User: A proline in a loop near the target's N terminus marks this site, which also takes in nearby helices. The target is a winged helix DNA-binding domain-containing protein from Actinomycetes.

Target: MTDDLDPIIHPANRLRICALLAAGTTLELAVVKEHSGLSASALSKQVAALVDAGYVDQQRSRTDSRRMWLSLTREGKTAYRRHVAALRAILAEAEARPSETGR

Starting nanobody: QGQLVESGGGLVQPGGSLRLSCADAGDTRGYYIMAWYRQAPGKERELVARITRSGSTQYADFVKGRFTISRDNAKSTLYLQMNSLKPEDTAMYYCARQDYKLNGDTRTYWGQGTRVTVSA

Modelled complex:
């Protein structure tokens, strides 16, 4: 079961970042920082891991080079959805009970 | 953890081709990214290409379609097919593996490198 989880996405901070971006949006890095609760350096490390994995794109603003925009790649969206499905399967197993009584 | 061993470098004329190999004895069940980096004398090591376990690829802009990264999982071997080689591709080429763990740990392992020289 845990082997179906994506270790790039599973750590809480990266999961939060992916969840924010999965709303189908491109978000400014400052917005992601605010909602994640991470320091700038911690956020930078988590984003780098996601970019290195091919799950997140980052684009620099043309009008202000200090502004950075983040989005999930196609591969990132697929990996995130697969990871969420694996989490849901774990929860479903924990809630499942044998229903063997006929009456 | 595996040991990365590169091979396939050598001397080639401009426009020529080489195929680099990287033997990876690491755990194939883990979640990892593999990459080729290069370092010319006096310069910083730079990414050439990256491939995920699932086969997704990324290339540095300077590659411009000339190189192809691939992995043969059955042989546990990473490849870099380099075509249309230019003198500016002369560098030491390194294989790298970055492992991801569910607890959030990441670690990067490097090979010793293989030299590519492109000159007339």
């Amino acid at each position: 079961m845990t082997d179906d989880l994506d270790p790039i996405i599973h750590p809480a901070n990266r999961l939060r970042i992916c969840a924010l971006l999965a709303a189908g949006t491109t978000l400014e890095l400052a917005v992601v920082k605010e909602h994640s609760g991470l320091s700038a350096s911690a956020l930078s490390k988590q984003v780098a891991a996601l970019v290195d994995a091919g799950y997140v794109d980052q684009q620099r603003s043309r009008t202000d080079s200090r502004r950075m925009w983040l989005s999930l790649t196609r591969e990132g969206k697929t990996a995130y959805r697969r990871h969420v499905a694996a989490l849901r399967a774990i929860l479903a197993e924990a809630e499942a009970r044998p229903s063997e009584t006929g009456r | 953890q595996g040991q990365l061993v590169e091979s396939g470098g050598g001397l080639v004329q401009p426009g020529g081709s080489l195929r680099l190999s990287c033997a990876d004895a690491g755990d194939t069940r883990g979640y990892y990214i593999m990459a080729w980096y290069r370092q010319a004398p006096g310069k910083e090591r730079e990414l050439v290409a990256r491939i995920t376990r699932s086969g997704s690829t990324q290339y540095a802009d300077f590659v411009k379609g000339r190189f192809t990264i691939s992995r043969d999982n059955a042989k546990s071997t990473l490849y870099l097919q380099m075509n249309s080689l230019k003198p500016e591709d002369t560098a030491m080429y390194y294989c790298a593996r970055q492992d991801y763990k569910l607890n959030g740990d990441t670690r990067t392992y490097w090979g010793q490198g293989t030299r590519v020289t492109v000159s007339a």

What holds them together?

Expert: Every structure and outcome here is computed, with nothing measured at the bench. Numbering each chain sequentially, the nanobody's Y31 in CDR1 and Y100 and L102 in CDR3 gather around that proline, target P7. Its I33, R50 and Q58 meet target residues V51 to A53. This design is our first reference, the one a variant is built on and compared with.

User: What do Y31N and L102F do to the nanobody?

Expert: Predicted binding is weaker. Y31 lies against target D6, P7 and I8 and hydrogen-bonds to Y55, while L102 touches target L5, P7 and H10. The variant has no reliable placement, and the two changes' effects cannot be separated here.

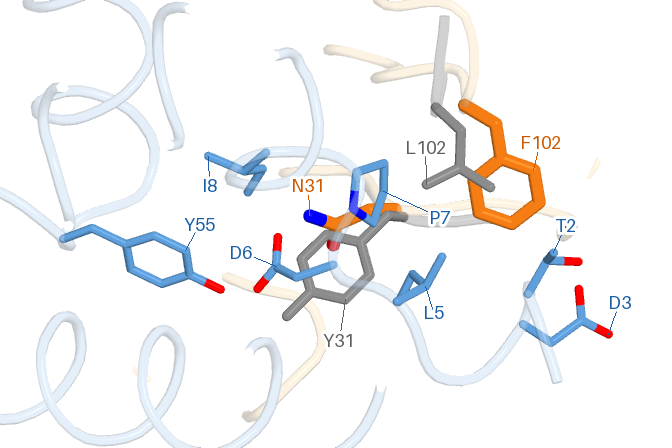
Y31N and L102F overlaid on the reference pose, with old side chains gray, new ones orange and target residues, including L5, P7 and Y55, blue. Dashes in these pictures mark polar contacts in a single prediction; the discussion ignores those that don't recur across predictions.

User: And I33F, Y100L and K101R?

Expert: They come out behind in the prediction. In the reference, I33 touches target A53, Y100 covers P7 and I8 and hydrogen-bonds to the A49 backbone, and K101 grazes P7. Where their replacements sit is uncertain.

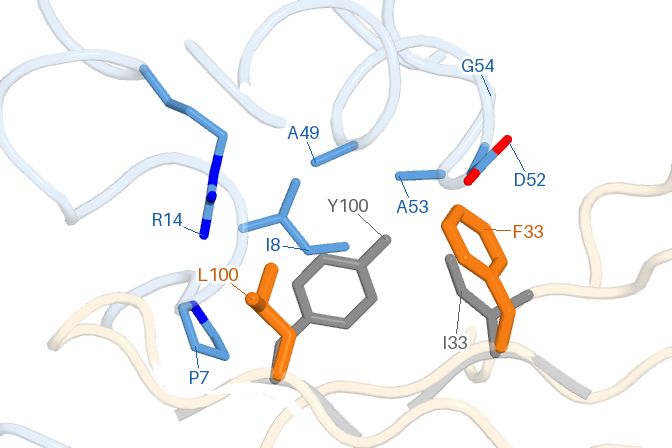
I33F and Y100L overlaid on the reference pose, near target I8, A49 and A53.

User: What about Y31W, Y100L and L102V?

Expert: This variant is predicted to bind more weakly, with no clear docking. Three side chains around target P7 change shape at once, which may spoil their fit to the loop.

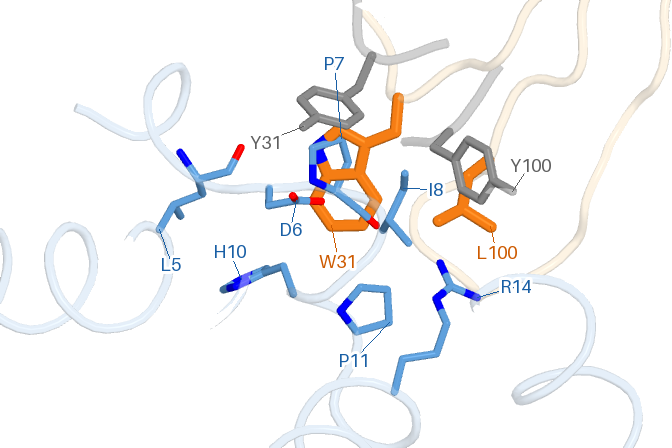
Y31W and Y100L overlaid on the reference pose, near target D6, P7 and I8.

User: Y100I alone?

Expert: It falls behind in the prediction, and its placement is doubtful. Isoleucine is hydrophobic, but lacks both the ring that covers target P7 and I8 and the hydroxyl that can reach A49.

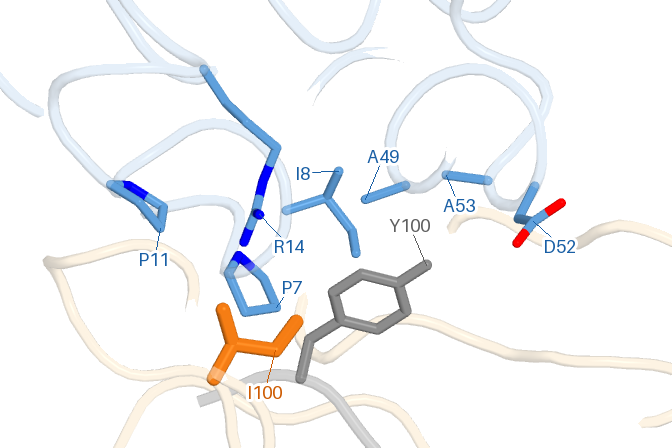
Y100I with target P7, I8 and A49.

User: Y100F with K101Y?

Expert: Predicted binding weakens, leaving no trustworthy pose. Phenylalanine keeps the ring but cannot make the side-chain hydrogen bond to target A49, though K101Y may also contribute.

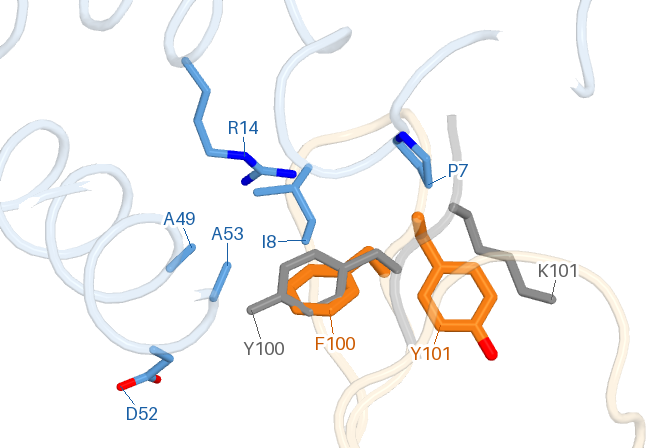
Y100F and K101Y overlaid on the reference pose, near target P7 and A49.

User: How does Y100M fare?

Expert: It is predicted to bind more weakly, and its contacts are unresolved. Flexible methionine probably replaces neither tyrosine's flat packing surface nor its bond to the target backbone.

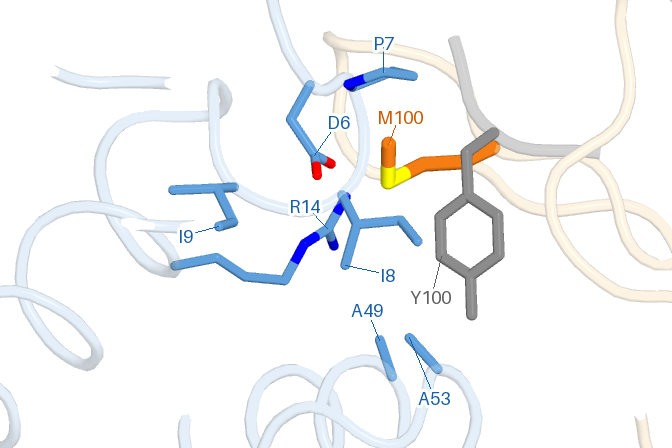
Y100M overlaid on the reference pose, near target P7, I8 and A49.

User: I33T, Y100F and R107Y together?

Expert: The variant comes out behind in the prediction, without a settled pose. It puts a polar side chain where I33 meets target A53 and removes Y100's hydroxyl; either could matter. Binder R107 has no consistent contact to lose.

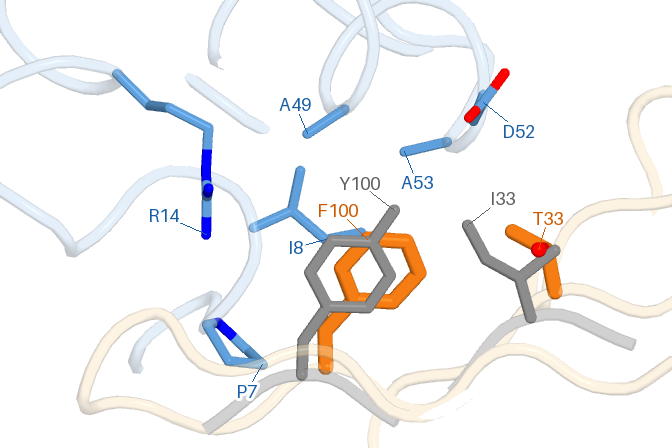
I33T and Y100F with target A49, D52 and A53.

User: What about L102F by itself?

Expert: Predicted binding is stronger, and this becomes the reference. F102 keeps leucine's contacts with target L5, P7 and H10 and adds D6, so a broad ring seems to cover this loop better. That points to Y31N as the liability in the earlier pair.

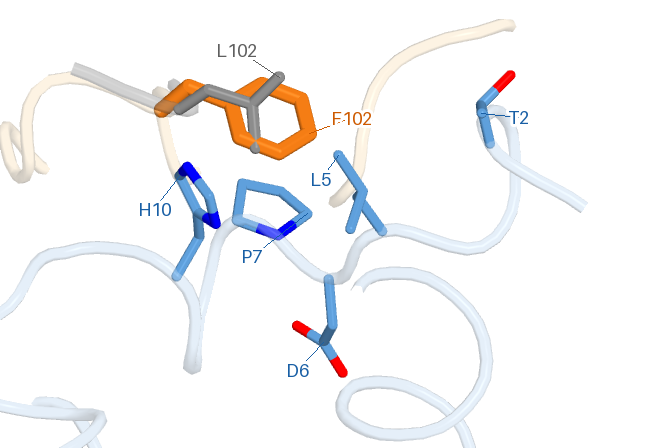
L102F with target L5, D6, P7 and H10.

User: R53N with F102Y?

Expert: The pair comes out ahead in the prediction and is carried forward. Y102 still rests on target L5, P7 and H10, and trades the D6 contact for hydrogen bonds to the T2 and L5 backbone. Binder position 53, in CDR2, makes no lasting contact either way.

Elsewhere, binder R50 loses its salt bridge to target D52 but gains a backbone bond to V51 and contact with G54. Binder Q58 bonds to the G54 backbone, and I33 leaves D52. Neither change can take sole credit.

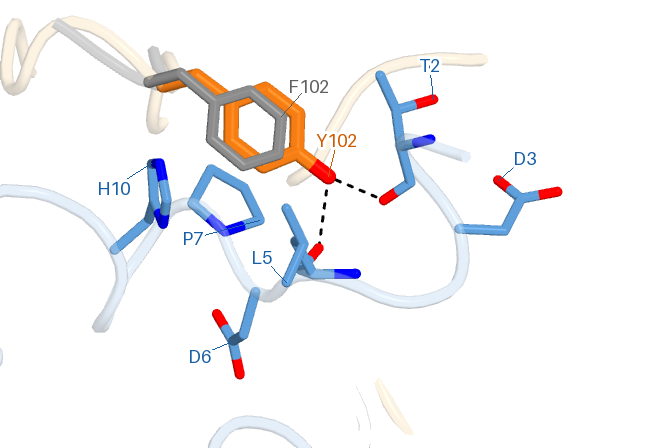
F102Y with target T2, L5, P7 and H10.

User: What does Y100F alone do here?

Expert: Predicted binding is far weaker, with no dependable pose. In this reference Y100 nestles against target I8, A49 and A53 and hydrogen-bonds to the backbone of both alanines. Only the hydroxyl is removed, suggesting that those bonds anchor CDR3 to the helix.

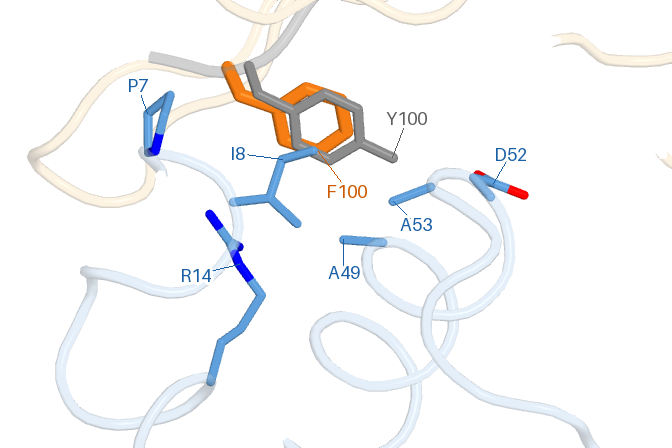
Y100F with target I8, A49 and A53.

User: Q98F, Y100F and Y102N?

Expert: They land far behind in the prediction, and the new contacts are unclear. Q98, which touches target D52, turns bulky and nonpolar, and position 102 loses its ring, but Y100F alone could account for the drop.

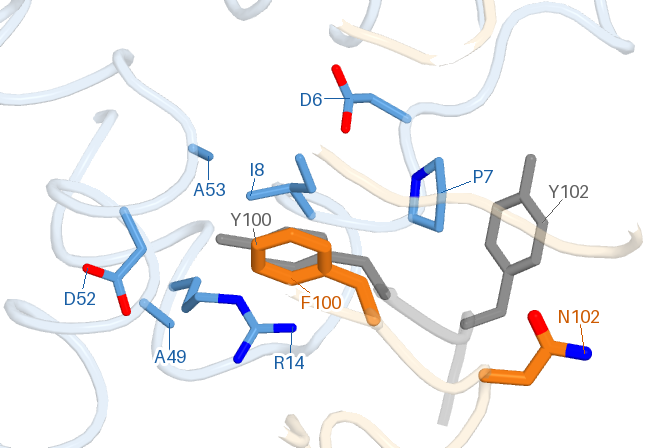
Y100F and Y102N with target P7, I8 and A49.

User: Y31L?

Expert: It is predicted to bind much more weakly and cannot be placed reliably. Y31 lies on target P7 and I8. Aromatic rings pack well against proline, which may be what leucine cannot reproduce.

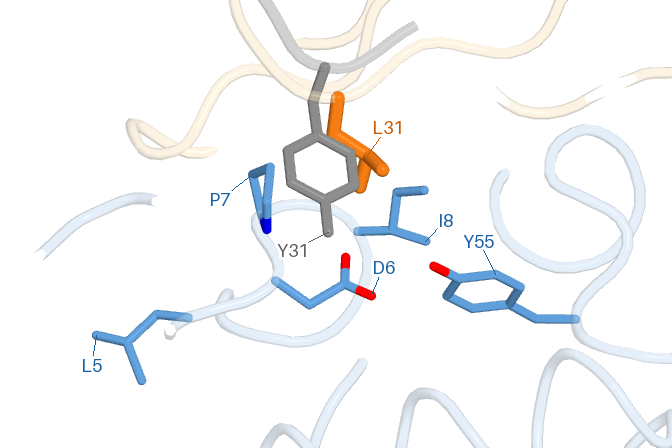
Y31L overlaid on the reference pose, near target P7, I8 and Y55.

User: How about Y102R?

Expert: Predicted binding is much weaker, with no convincing pose. Although the target loop carries acidic residues, a flexible, positive side chain apparently cannot replace tyrosine's fit against L5, P7 and H10.

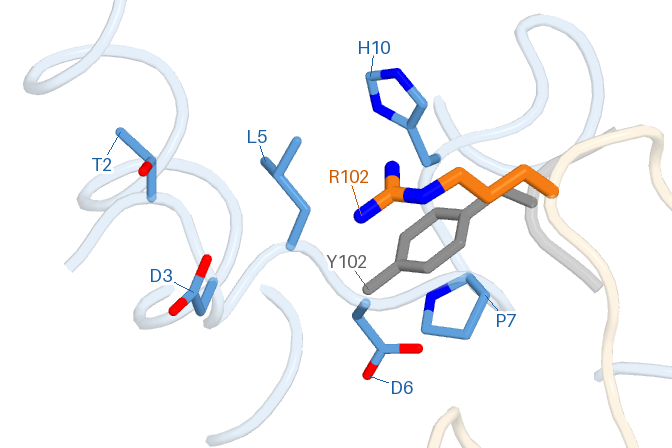
Y102R with target D3, L5, D6, P7 and H10.

User: T52L plus Y102N?

Expert: This variant comes out far behind in the prediction, its docking uncertain. Leucine replaces a small polar CDR2 residue touching target E75, while asparagine offers the P7 loop much less surface than tyrosine. Either may be responsible.

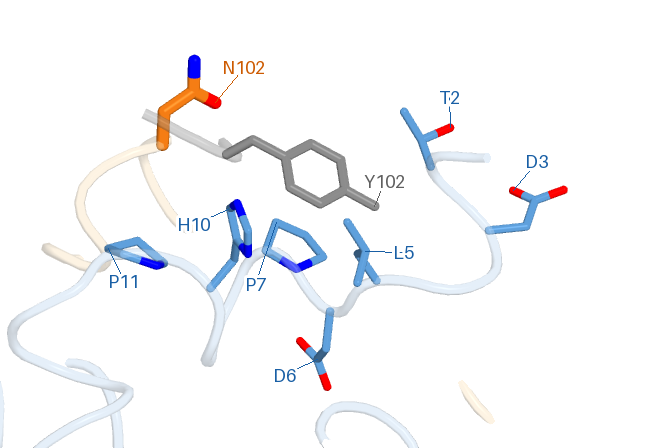
Y102N overlaid on the reference pose, near target L5, P7 and H10.

User: K101R and Y102G?

Expert: The variant is predicted to bind far more weakly, with no firm placement. K101 only brushes target P7, P11 and R14, and arginine keeps its charge, so losing the ring at 102 is the likelier cause, though it is not isolated.

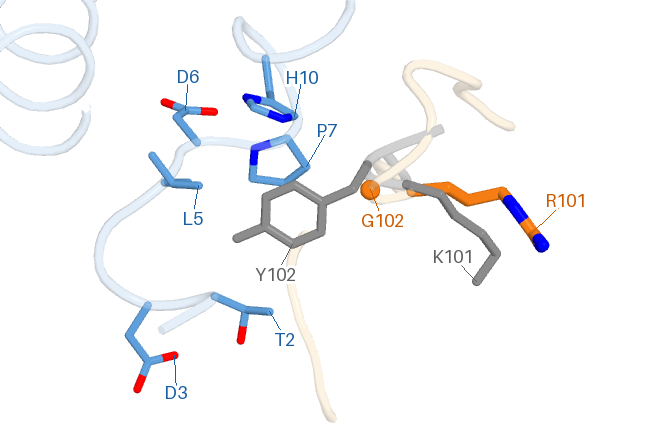
K101R and Y102G overlaid on the reference pose, near target L5, P7 and H10.

User: What happens with I33V, Q98K and Y102F?

Expert: This variant is predicted to bind more tightly and becomes the reference. Where Q98 simply touches target D52, K98 forms a salt bridge with it and also reaches A49. V33 keeps target A53 but lets go of I8. F102 gives up tyrosine's hydrogen bonds and regains target D6, while Y31 gains a bond to the L5 backbone. The charge pairing plausibly helps, but the three changes arrive together.

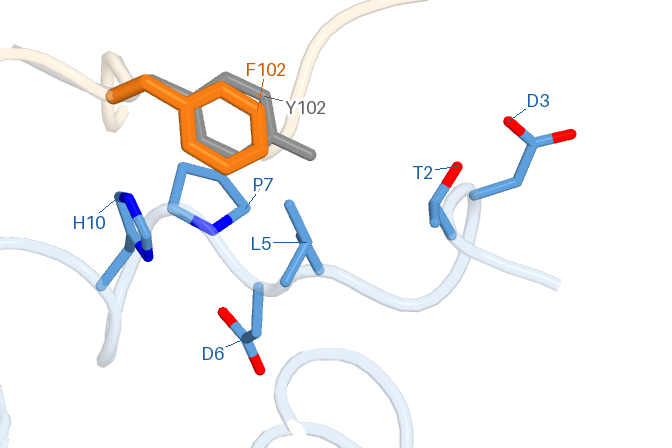
Y102F with target L5, D6, P7 and H10.

User: G104Y?

Expert: It falls far behind in the prediction, with no credible pose. The backbone of G104, in CDR3, hydrogen-bonds to target R14. A large side chain may crowd that approach or disfavor a bend that glycine allows.

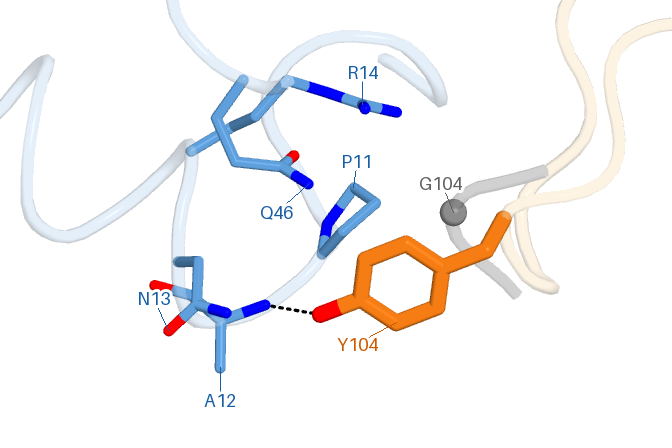
G104Y with target P11, N13 and R14.

User: Q58Y, Y100N and N103S?

Expert: Predicted binding is far weaker, and the new contacts are unresolved. In the reference, Q58 bonds to the target's G54 backbone and N103 only skims P11. Asparagine is probably too short to reach Y100's partners, A49 and A53, though no single change can be blamed.

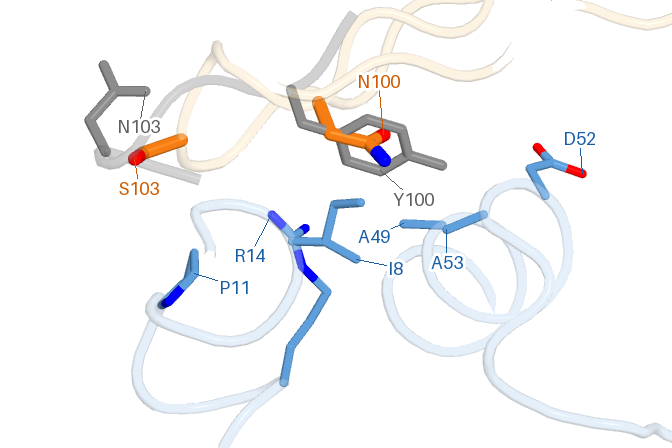
Y100N and N103S overlaid on the reference pose, near target P11, A49 and A53.

User: Which design is best overall?

Expert: The one carrying I33V, R53N, Q98K and L102F relative to the start. It comes out far ahead of the start in the prediction, with moderate confidence in its interface.

Its sequence: QGQLVESGGGLVQPGGSLRLSCADAGDTRGYYVMAWYRQAPGKERELVARITNSGSTQYADFVKGRFTISRDNAKSTLYLQMNSLKPEDTAMYYCARKDYKFNGDTRTYWGQGTRVTVSA

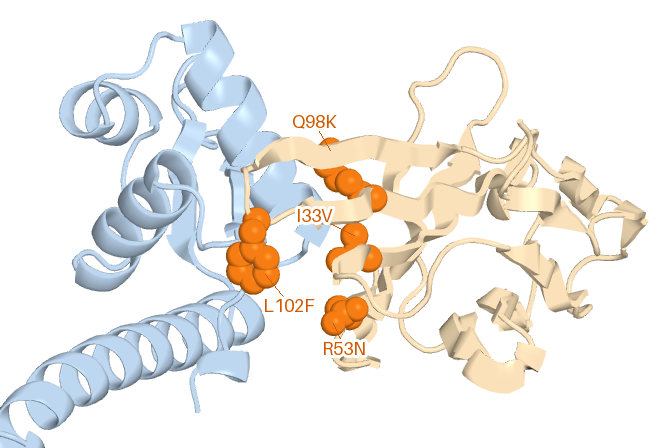
The final complex, with the target pale blue, the binder pale orange and side chains that differ from the start as orange spheres.

User: So what does this target want from a binder?

Expert: The predictions favor aromatic rings against the target's P7 loop: tyrosine at binder position 31, and phenylalanine or tyrosine at 102. At 100 they favor tyrosine specifically, its hydroxyl reaching the backbone of target A49 and A53, and at 104 a glycine whose backbone meets target R14.

With less direct evidence, they favor lysine at 98 opposite target D52 and a modest hydrophobic residue at 33 against A53. CDR2 supplies polar side chains, with R50 and Q58 bonding to the target backbone at V51, D52 and G54, and S56 to target E75.

They argue against removing the hydroxyl at 100, giving up the rings at 31 or 102, and adding bulk at 104.